# Antibody variants against an Okeania DUF2949 protein

The target is a DUF2949 domain-containing protein from Okeania: MEGDRKTTLFLNFLQEELAISAAAISVARKHSEASCGPLPMILWKFGMISLQQLQQIFDWHESYDSNTLCYDRPI

The starting antibody Fv, with each chain numbered sequentially and its residues marked H: (heavy) or L: (light), unlike the target's: VH: QVQLVQSGAEVKKPGASVKVSCKAFGYTFADHQIHWVRQAPGQGLEWVGWIFPALGYTNYAQKFQGRVTMTRDTSISTAYMELSRLRSDDTAVYYCARGDNNTSELDIWGQGTMVTVSS VL: DIQMTQSPSSVSASVGDRVTIACRASESVGSHLNWYQQRPGKAPQLLIYAASNLHSGVPSRFSGSGSGTDFTLTINSLQPEDFATYYCQQDYGDRPTFGGGTKLEIK

A model of the two together, with the target as the first chain:
């Protein structure tokens, strides 16, 4: 599923590129589900990422969306 | 002088429960993970679980699901671990340890609490 | 859960020796691997985090390397205070796990 693939790649980015632990991500995801808030803003609000890292997350989404649109074009 | 100070040694009978406390000093308690790690005599380290004190979210090792409860009281900067239905192989030193807000390396450890379970 | 295997389980060495301790994960943990030292009768202490970063106050004779599944702790020029048990720990998975430990003994 495209959504599952994006989520997996995004979580890998958080852990590998930003060095955020699985424990911190788990807390932020649980809170995101409870509050309906977006995960990047929750990570930032809880001090788990810096403002620079929040920008890296936005850059990642922008880059992924651009590549996915090109890759997933209908025939 | 960041430190974690744990409650004293406990002797319990099989089937009982134990509650160990871990009081934090010298940092903002709510902003750091608290992990619990145990060590049976002569054995290695075994992760029991973590709690994020600000919101009380927890995660437990599979073998402790249903027997362990981790709580905290942020007003006194204290974390708790309660282990129920004790058995002799729960005899161990129980450590609390602090993680960072966004990473889980354990940079500050409590002194340990010996829990002895015997008939 | 991710299984962590340390080798050797024990090693004998002399002051001044170089010692290497291995840690293998059952699946990739990226660089999410920490090392701890435990002296007899004491709580563990953090040595290395994120595979290769020395924790504050740790002597430069300690180093860590590796990524993915294979990791190494190296101690250059052993000192008397280095005789202890060493543990690796992954924090990549939802449930952190420790290796079985490596006891470093004086020869």
């Amino acid at each position: 599923m495209e959504g599952d693939r994006k989520t997996t790649l995004f979580l890998n980015f958080l852990q590998e590129e930003l060095a955020i632990s699985a424990a911190a991500i788990s807390v932020a995801r649980k809170h995101s589900e409870a509050s309906c808030g977006p995960l990047p803003m929750i990570l930032w609000k809880f001090g788990m990422i810096s403002l620079q890292q929040l920008q890296q997350i936005f850059d990642w989404h922008e880059s992924y969306d651009s590549n996915t649109l090109c890759y997933d074009r209908p025939i | 002088q960041v430190q974690l100070v744990q409650s004293g040694a406990e002797v319990k009978k099989p089937g009982a429960s134990v509650k160990v406390s871990c009081k934090a000093f010298g940092y903002t308690f709510a902003d750091h993970q608290i992990h619990w790690v145990r060590q049976a005599p002569g054995q290695g380290l075994e992760w029991v679980g973590w709690i994020f004190p600000a919101l009380g979210y927890t995660n437990y090792a599979q073998k402790f699901q249903g027997r362990v409860t981790m709580t905290r009281d942020t007003s006194i900067s204290t974390a708790y671990m309660e282990l129920s239905r004790l058995r002799s192989d729960d005899t161990a030193v129980y450590y609390c340890a602090r993680g960072d807000n966004n990473t889980s390396e354990l940079d500050i450890w409590g002194q340990g609490t010996m829990v002895t379970v015997s008939s | 859960d991710i299984q962590m295997t340390q080798s050797p389980s024990s090693v004998s060495a002399s002051v001044g020796d170089r010692v290497t301790i291995a840690c293998r994960a059952s699946e990739s943990v990226g660089s999410h691997l920490n090392w701890y030292q435990q002296r007899p009768g004491k709580a563990p202490q953090l040595l290395i985090y994120a595979a290769s970063n020395l924790h504050s106050g740790v002597p430069s004779r300690f180093s860590g390397s590796g990524s993915g599944t294979d990791f190494t702790l190296t101690i250059n020029s052993l000192q008397p205070e280095d005789f202890a048990t060493y543990y690796c720990q992954q924090d990549y998975g939802d449930r952190p796990t420790f290796g079985g430990g490596t006891k470093l003994e004086i020869k």

All structures and binding effects described here are inferred by computation, not observed in experiments.

## H:Tyr57 to Leu, H:Asn102 to Tyr

Problem: Does binding survive leucine in place of H:Tyr57 and tyrosine in place of H:Asn102 intact?

Solution: No, it is predicted to weaken. H:Tyr57 lies against the target's Val27, Lys30 and His31 and hydrogen-bonds to His31, while H:Asn102 hydrogen-bonds to Ser21 and the Met48 backbone. The variant cannot be placed reliably, so its contacts are unknown. The starting design remains the current lead.

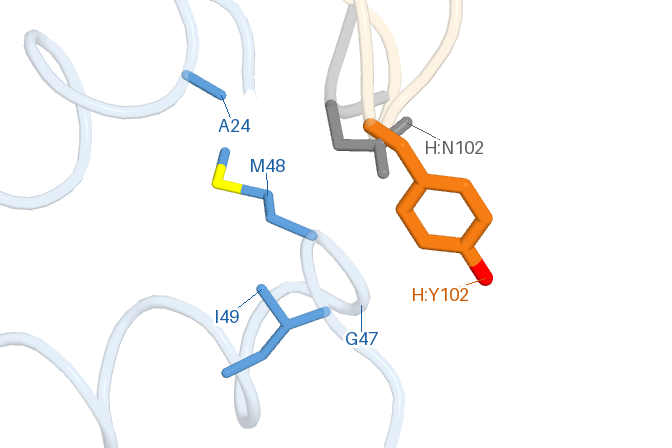
Tyrosine in place of H:Asn102 near Ala24, Gly47, Met48 and Ile49, with the old side chain gray, the new one orange and target residues blue. In every panel, a dashed line is a polar contact in that particular model; the text counts only contacts that most of the models share.

## H:Gln33 to Lys

Problem: Would lysine in place of H:Gln33 make the binder better?

Solution: Probably not; it looks worse in the prediction. The glutamine only grazes Ser21 and Ala23, and the lysine variant has no dependable pose. A positive charge may be hard to accommodate beside this largely nonpolar surface.

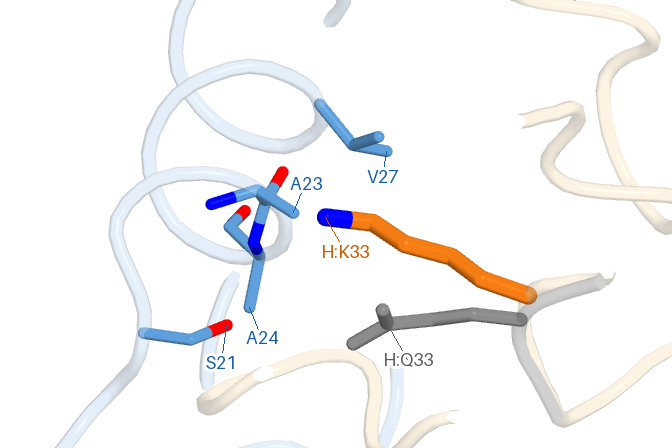
Lysine in place of H:Gln33, overlaid on the earlier pose near Ser21, Ala23, Ala24 and Val27.

## H:Tyr57 to Trp

Problem: Which direction does affinity move with tryptophan in place of H:Tyr57?

Solution: Downward, as modelled, and the binding geometry becomes uncertain. Tryptophan is aromatic too, but its larger ring may not reproduce tyrosine's fit along Val27 and Lys30 or its hydrogen bond to His31.

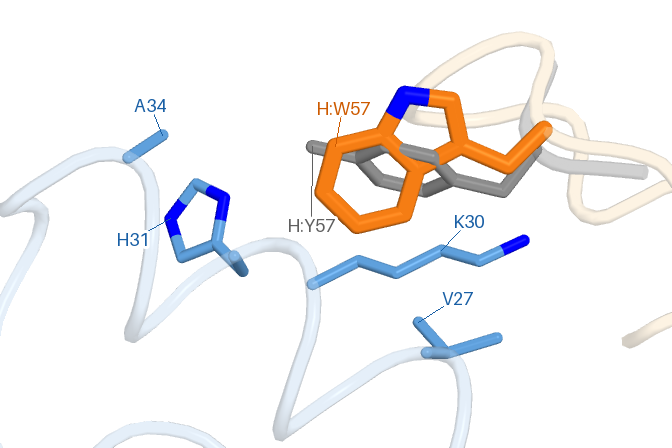
Tryptophan in place of H:Tyr57, with Val27, Lys30, His31 and Ala34.

## L:Gly93 to Thr

Problem: Does threonine in place of L:Gly93 render the binder less effective?

Solution: No, it is predicted to be far more effective, and this variant becomes the current lead. Both residues merely brush Ala22, so the benefit seems indirect. Neighbouring L:Asp94 now rests on Ala22 and hydrogen-bonds to Ser26. L:His32 gains a hydrogen bond to Glu16, giving up one to the Gln15 backbone and its packing on Ala19. Replacing flexible glycine may steady the loop in a useful shape.

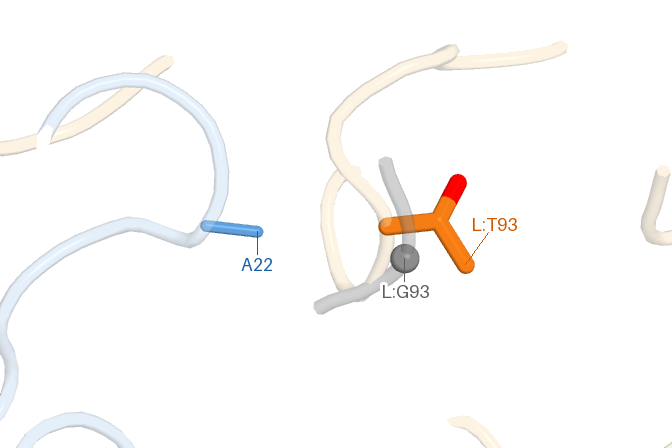
Threonine in place of L:Gly93, beside Ala22.

## L:His32 to Tyr

Problem: Does binding stay intact with tyrosine in place of L:His32?

Solution: No, predicted binding weakens sharply. The histidine hydrogen-bonds to Glu16, whereas the tyrosine meets Phe46 with the antibody in a different pose. The original arrangement may have no room for the longer side chain.

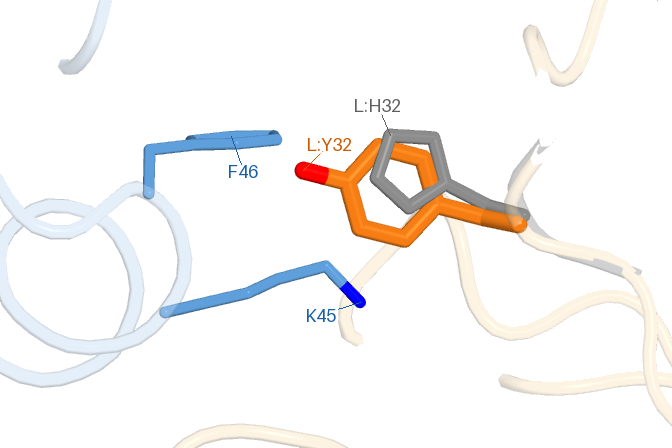
Tyrosine in place of L:His32 near Lys45 and Phe46, with the old binder overlaid on the new pose.

## H:Gln33 to Phe

Problem: Would phenylalanine in place of H:Gln33 improve the binder?

Solution: Probably, yes; computed binding improves, and the change is carried forward. Where glutamine skims Ala23 and Ala24, phenylalanine packs against both, plus Val27 and Met48. H:Phe52 and H:Ala54 also gain contact with Phe46. A hydrophobic ring seems to suit this nonpolar patch better than polar glutamine or charged lysine.

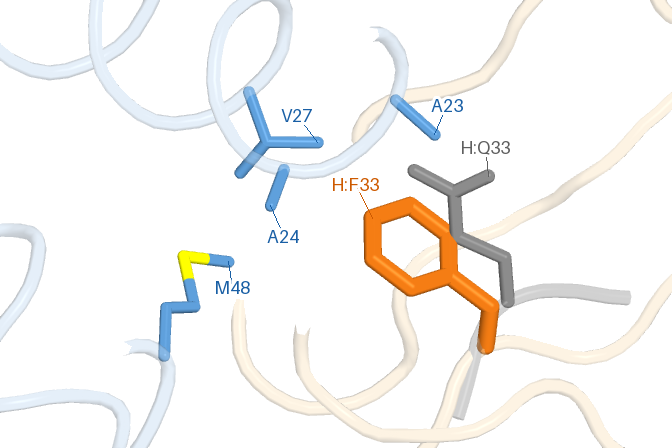
Phenylalanine in place of H:Gln33, with Ala23, Ala24, Val27 and Met48.

## H:Leu55 to Ile, L:Thr93 to Ile

Problem: Which way does affinity move with isoleucine in place of both H:Leu55 and L:Thr93?

Solution: Downward, by prediction. Each isoleucine keeps its predecessor's partners: His31 and Phe46 for H:Ile55, and faintly Ala22 for L:Ile93. Elsewhere, H:Trp50 loses its packing on Ser26 and the H:Thr58 backbone its hydrogen bond to Lys30, while contacts form with Met48, Gln53 and Gln15. This mixed exchange does not clearly explain the decline.

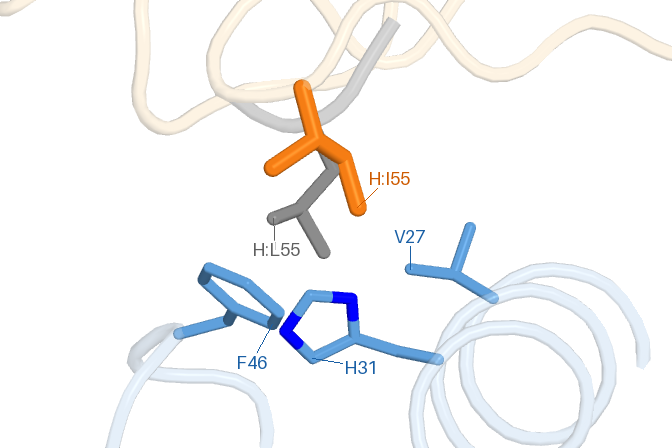
Isoleucine in place of H:Leu55, with Val27, His31 and Phe46.

## H:Tyr57 to Asp, H:Asn102 to Gln

Problem: Do aspartate in place of H:Tyr57 and glutamine in place of H:Asn102 make the binder less effective?

Solution: Yes, far less effective in the model. The aspartate retains contact with Val27 and His31 and forms a salt bridge to Lys30, while the glutamine holds Met48 and adds a hydrogen bond to Ser21. However, Lys30 loses both the tyrosine's packing and its bond to the H:Thr58 backbone. An exposed charge pair may not repay those losses, though the two changes cannot be judged separately.

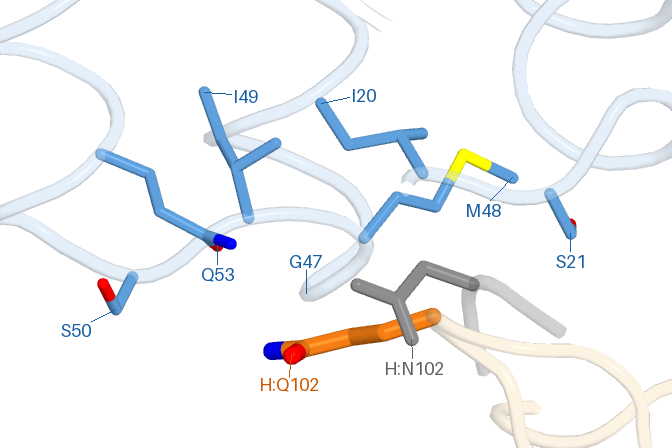
Glutamine in place of H:Asn102, with surrounding residues including Ser21, Met48 and Gln53.

## H:Ser104 to Gly, L:Gly30 to Ser

Problem: Does binding survive glycine in place of H:Ser104 and serine in place of L:Gly30?

Solution: Yes, and it is predicted to improve, so both join the current lead. H:Ser104 lightly touches Ser21 and Ala23, and its replacement only Ser21. L:Ser30 supplies a hydrogen bond to Glu16 where glycine has no lasting contact. Hydrogen bonds also form from H:Asn101 to the Phe46 backbone and from H:Asn102 to Gln53, and L:His32 settles against Gln15. Either change, or both, could be responsible.

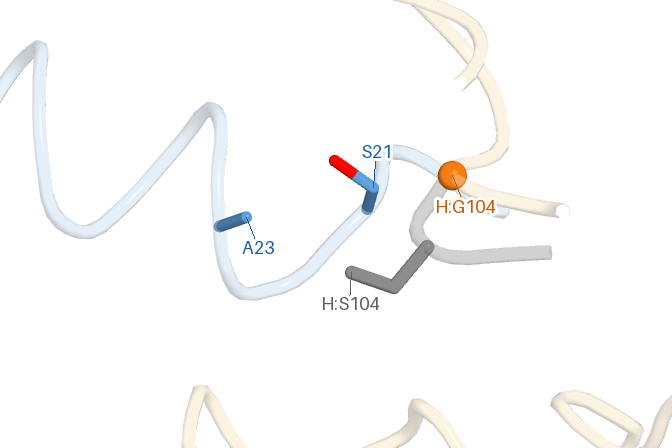
Glycine in place of H:Ser104, near Ser21 and Ala23.

## H:Leu55 to Thr, L:Asp94 to Arg

Problem: Would threonine in place of H:Leu55 and arginine in place of L:Asp94 make the binder better?

Solution: Probably not; predicted binding looks far worse. The leucine covers His31 and Phe46, and the aspartate sits against Ala22 and Ser26, hydrogen-bonding to the latter. No trustworthy pose emerges for the variant. Reduced hydrophobic cover or a bulky, reversed charge could each contribute.

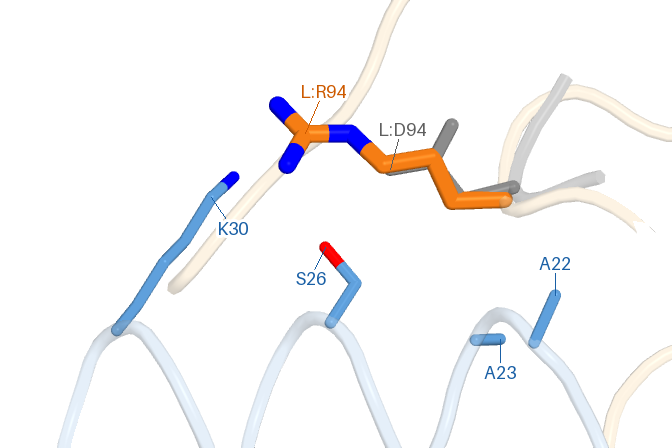
Arginine in place of L:Asp94, overlaid on the earlier pose near Ala22, Ala23, Ser26 and Lys30.

## H:His32 to Tyr

Problem: Where does affinity move with tyrosine in place of H:His32?

Solution: Nowhere much; computed affinity stays about the same. Neither residue makes sustained contact with the target, which probably explains the indifference. The current lead keeps its histidine.

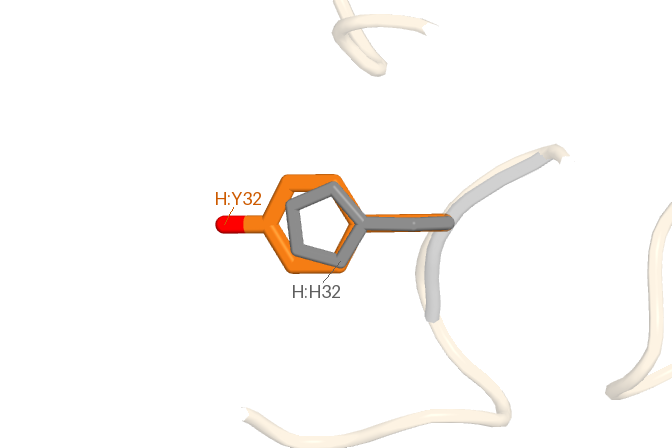
Tyrosine in place of H:His32, with no target residue near enough to show.

## H:Phe52 to Glu, H:Thr103 to Tyr

Problem: Do glutamate in place of H:Phe52 and tyrosine in place of H:Thr103 render the binder less effective?

Solution: Yes, it is expected to be less effective. Glutamate keeps the ring's contacts with Val27 and Met48 but loses Phe46. The threonine hardly reaches Ala19 and Ser21, whereas tyrosine packs against Ala19 and bonds to it backbone to backbone. Other hydrogen bonds appear at Ser21 and Glu16, but H:Phe33 loses Met48, H:Trp50 loses Ser26 and H:Thr58 loses Lys30. A charge on the hydrophobic patch may outweigh the gains, although neither change is tested alone.

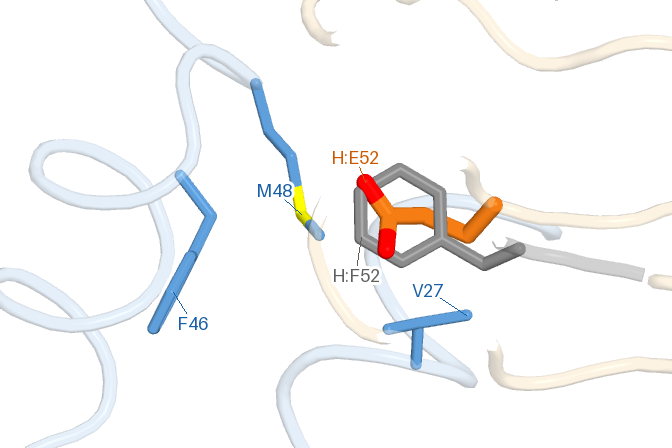
Glutamate in place of H:Phe52, with Val27, Phe46 and Met48.

## H:Asn102 to Phe

Problem: Does binding survive phenylalanine in place of H:Asn102 intact?

Solution: No, modelled binding weakens. The backbone bond with Ser21 persists and the ring lies against Met48, Ile49 and Ser50, but asparagine's hydrogen bonds to Gln53 and the Met48 backbone disappear. Those polar links appear to be worth more here than added packing.

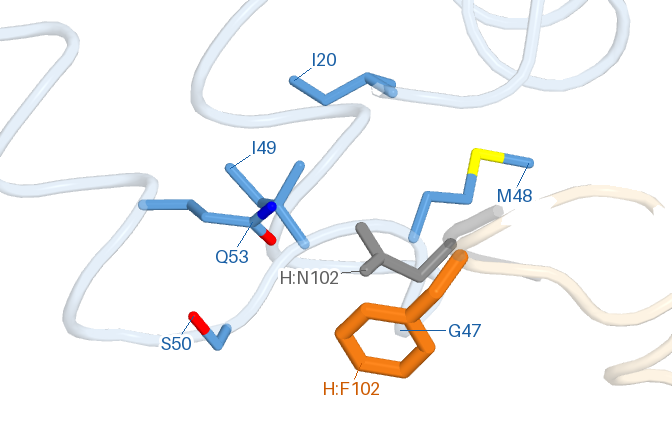
Phenylalanine in place of H:Asn102, with neighbours including Met48, Ile49, Ser50 and Gln53.

## L:His32 to Asp

Problem: Would aspartate in place of L:His32 give a better binder?

Solution: Probably not; the prediction is much worse and leaves the pose unresolved. In the current lead, the histidine packs against Gln15 and Ala19 and hydrogen-bonds to the Gln15 backbone. Aspartate lacks both the ring and a side-chain donor, and nearby Glu16 may repel it. Together with the tyrosine result, this suggests that histidine's size and chemistry both matter.

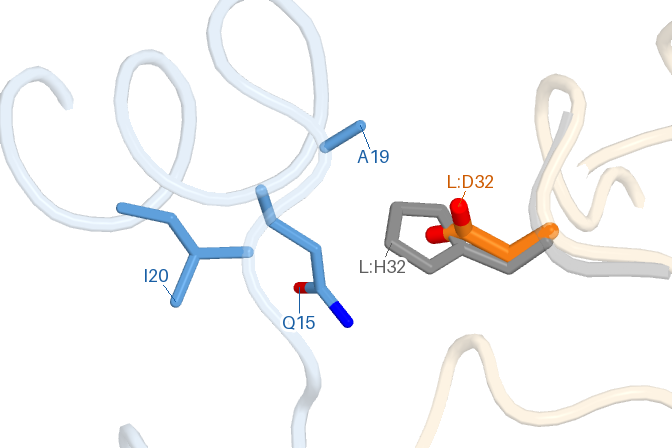
Aspartate in place of L:His32, overlaid on the earlier pose near Gln15, Ala19 and Ile20.

## H:Tyr57 to Ser

Problem: Which direction does affinity take with serine in place of H:Tyr57?

Solution: Downward, according to the prediction. Serine keeps Val27 but loses Lys30 and His31, and the H:Thr58 backbone no longer bonds to Lys30. Without the ring, a hydroxyl apparently cannot reach far enough across this helix.

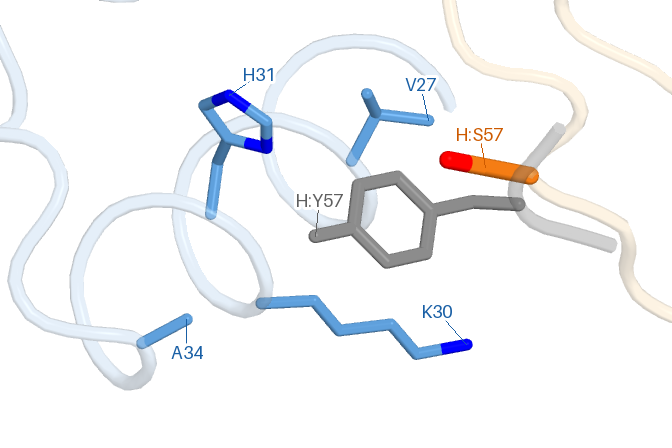
Serine in place of H:Tyr57, with Val27, Lys30, His31 and Ala34.

## What this target wants from a binder

The best design combines threonine in place of L:Gly93, phenylalanine in place of H:Gln33, glycine in place of H:Ser104 and serine in place of L:Gly30. It is predicted to bind far better than the start, with a confidently modelled interface.

Its sequence: VH: QVQLVQSGAEVKKPGASVKVSCKAFGYTFADHFIHWVRQAPGQGLEWVGWIFPALGYTNYAQKFQGRVTMTRDTSISTAYMELSRLRSDDTAVYYCARGDNNTGELDIWGQGTMVTVSS VL: DIQMTQSPSSVSASVGDRVTIACRASESVSSHLNWYQQRPGKAPQLLIYAASNLHSGVPSRFSGSGSGTDFTLTINSLQPEDFATYYCQQDYTDRPTFGGGTKLEIK

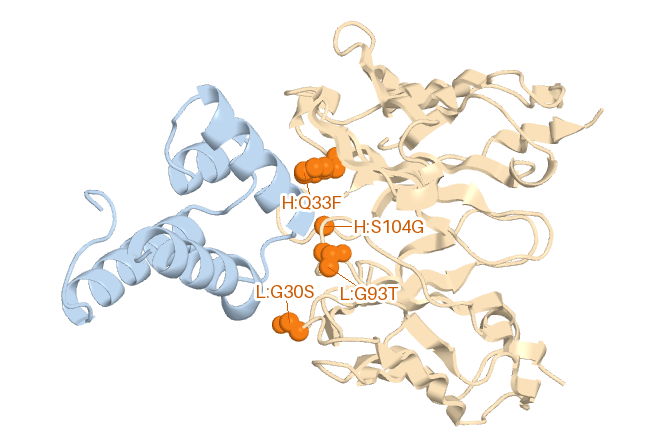
The final complex, with the target pale blue, the binder pale orange and side chains that differ from the start as orange spheres.

The predictions favor hydrophobic cover over Ala23, Ala24, Val27, Phe46 and Met48, supplied by H:Phe33, H:Trp50, H:Phe52, H:Ala54 and H:Leu55. Beside it they prefer H:Tyr57, which combines packing with a hydrogen bond to His31, while the H:Thr58 backbone holds Lys30.

Around that core, they favor polar partners: H:Asn101 for the Phe46 backbone, H:Asn102 for Gln53 and the Met48 backbone, L:His32, L:Tyr92 and L:Ser30 around Gln15 and Glu16, and L:Asp94 for Ser26. L:Thr93 is preferred to glycine, apparently for loop shape.

They argue against lysine at H:33, phenylalanine at H:102, tryptophan or serine at H:57, and especially tyrosine or aspartate at L:32. Paired changes also counsel caution with acidic residues at H:52 or H:57, branching near the backbone at H:55, and arginine at L:94.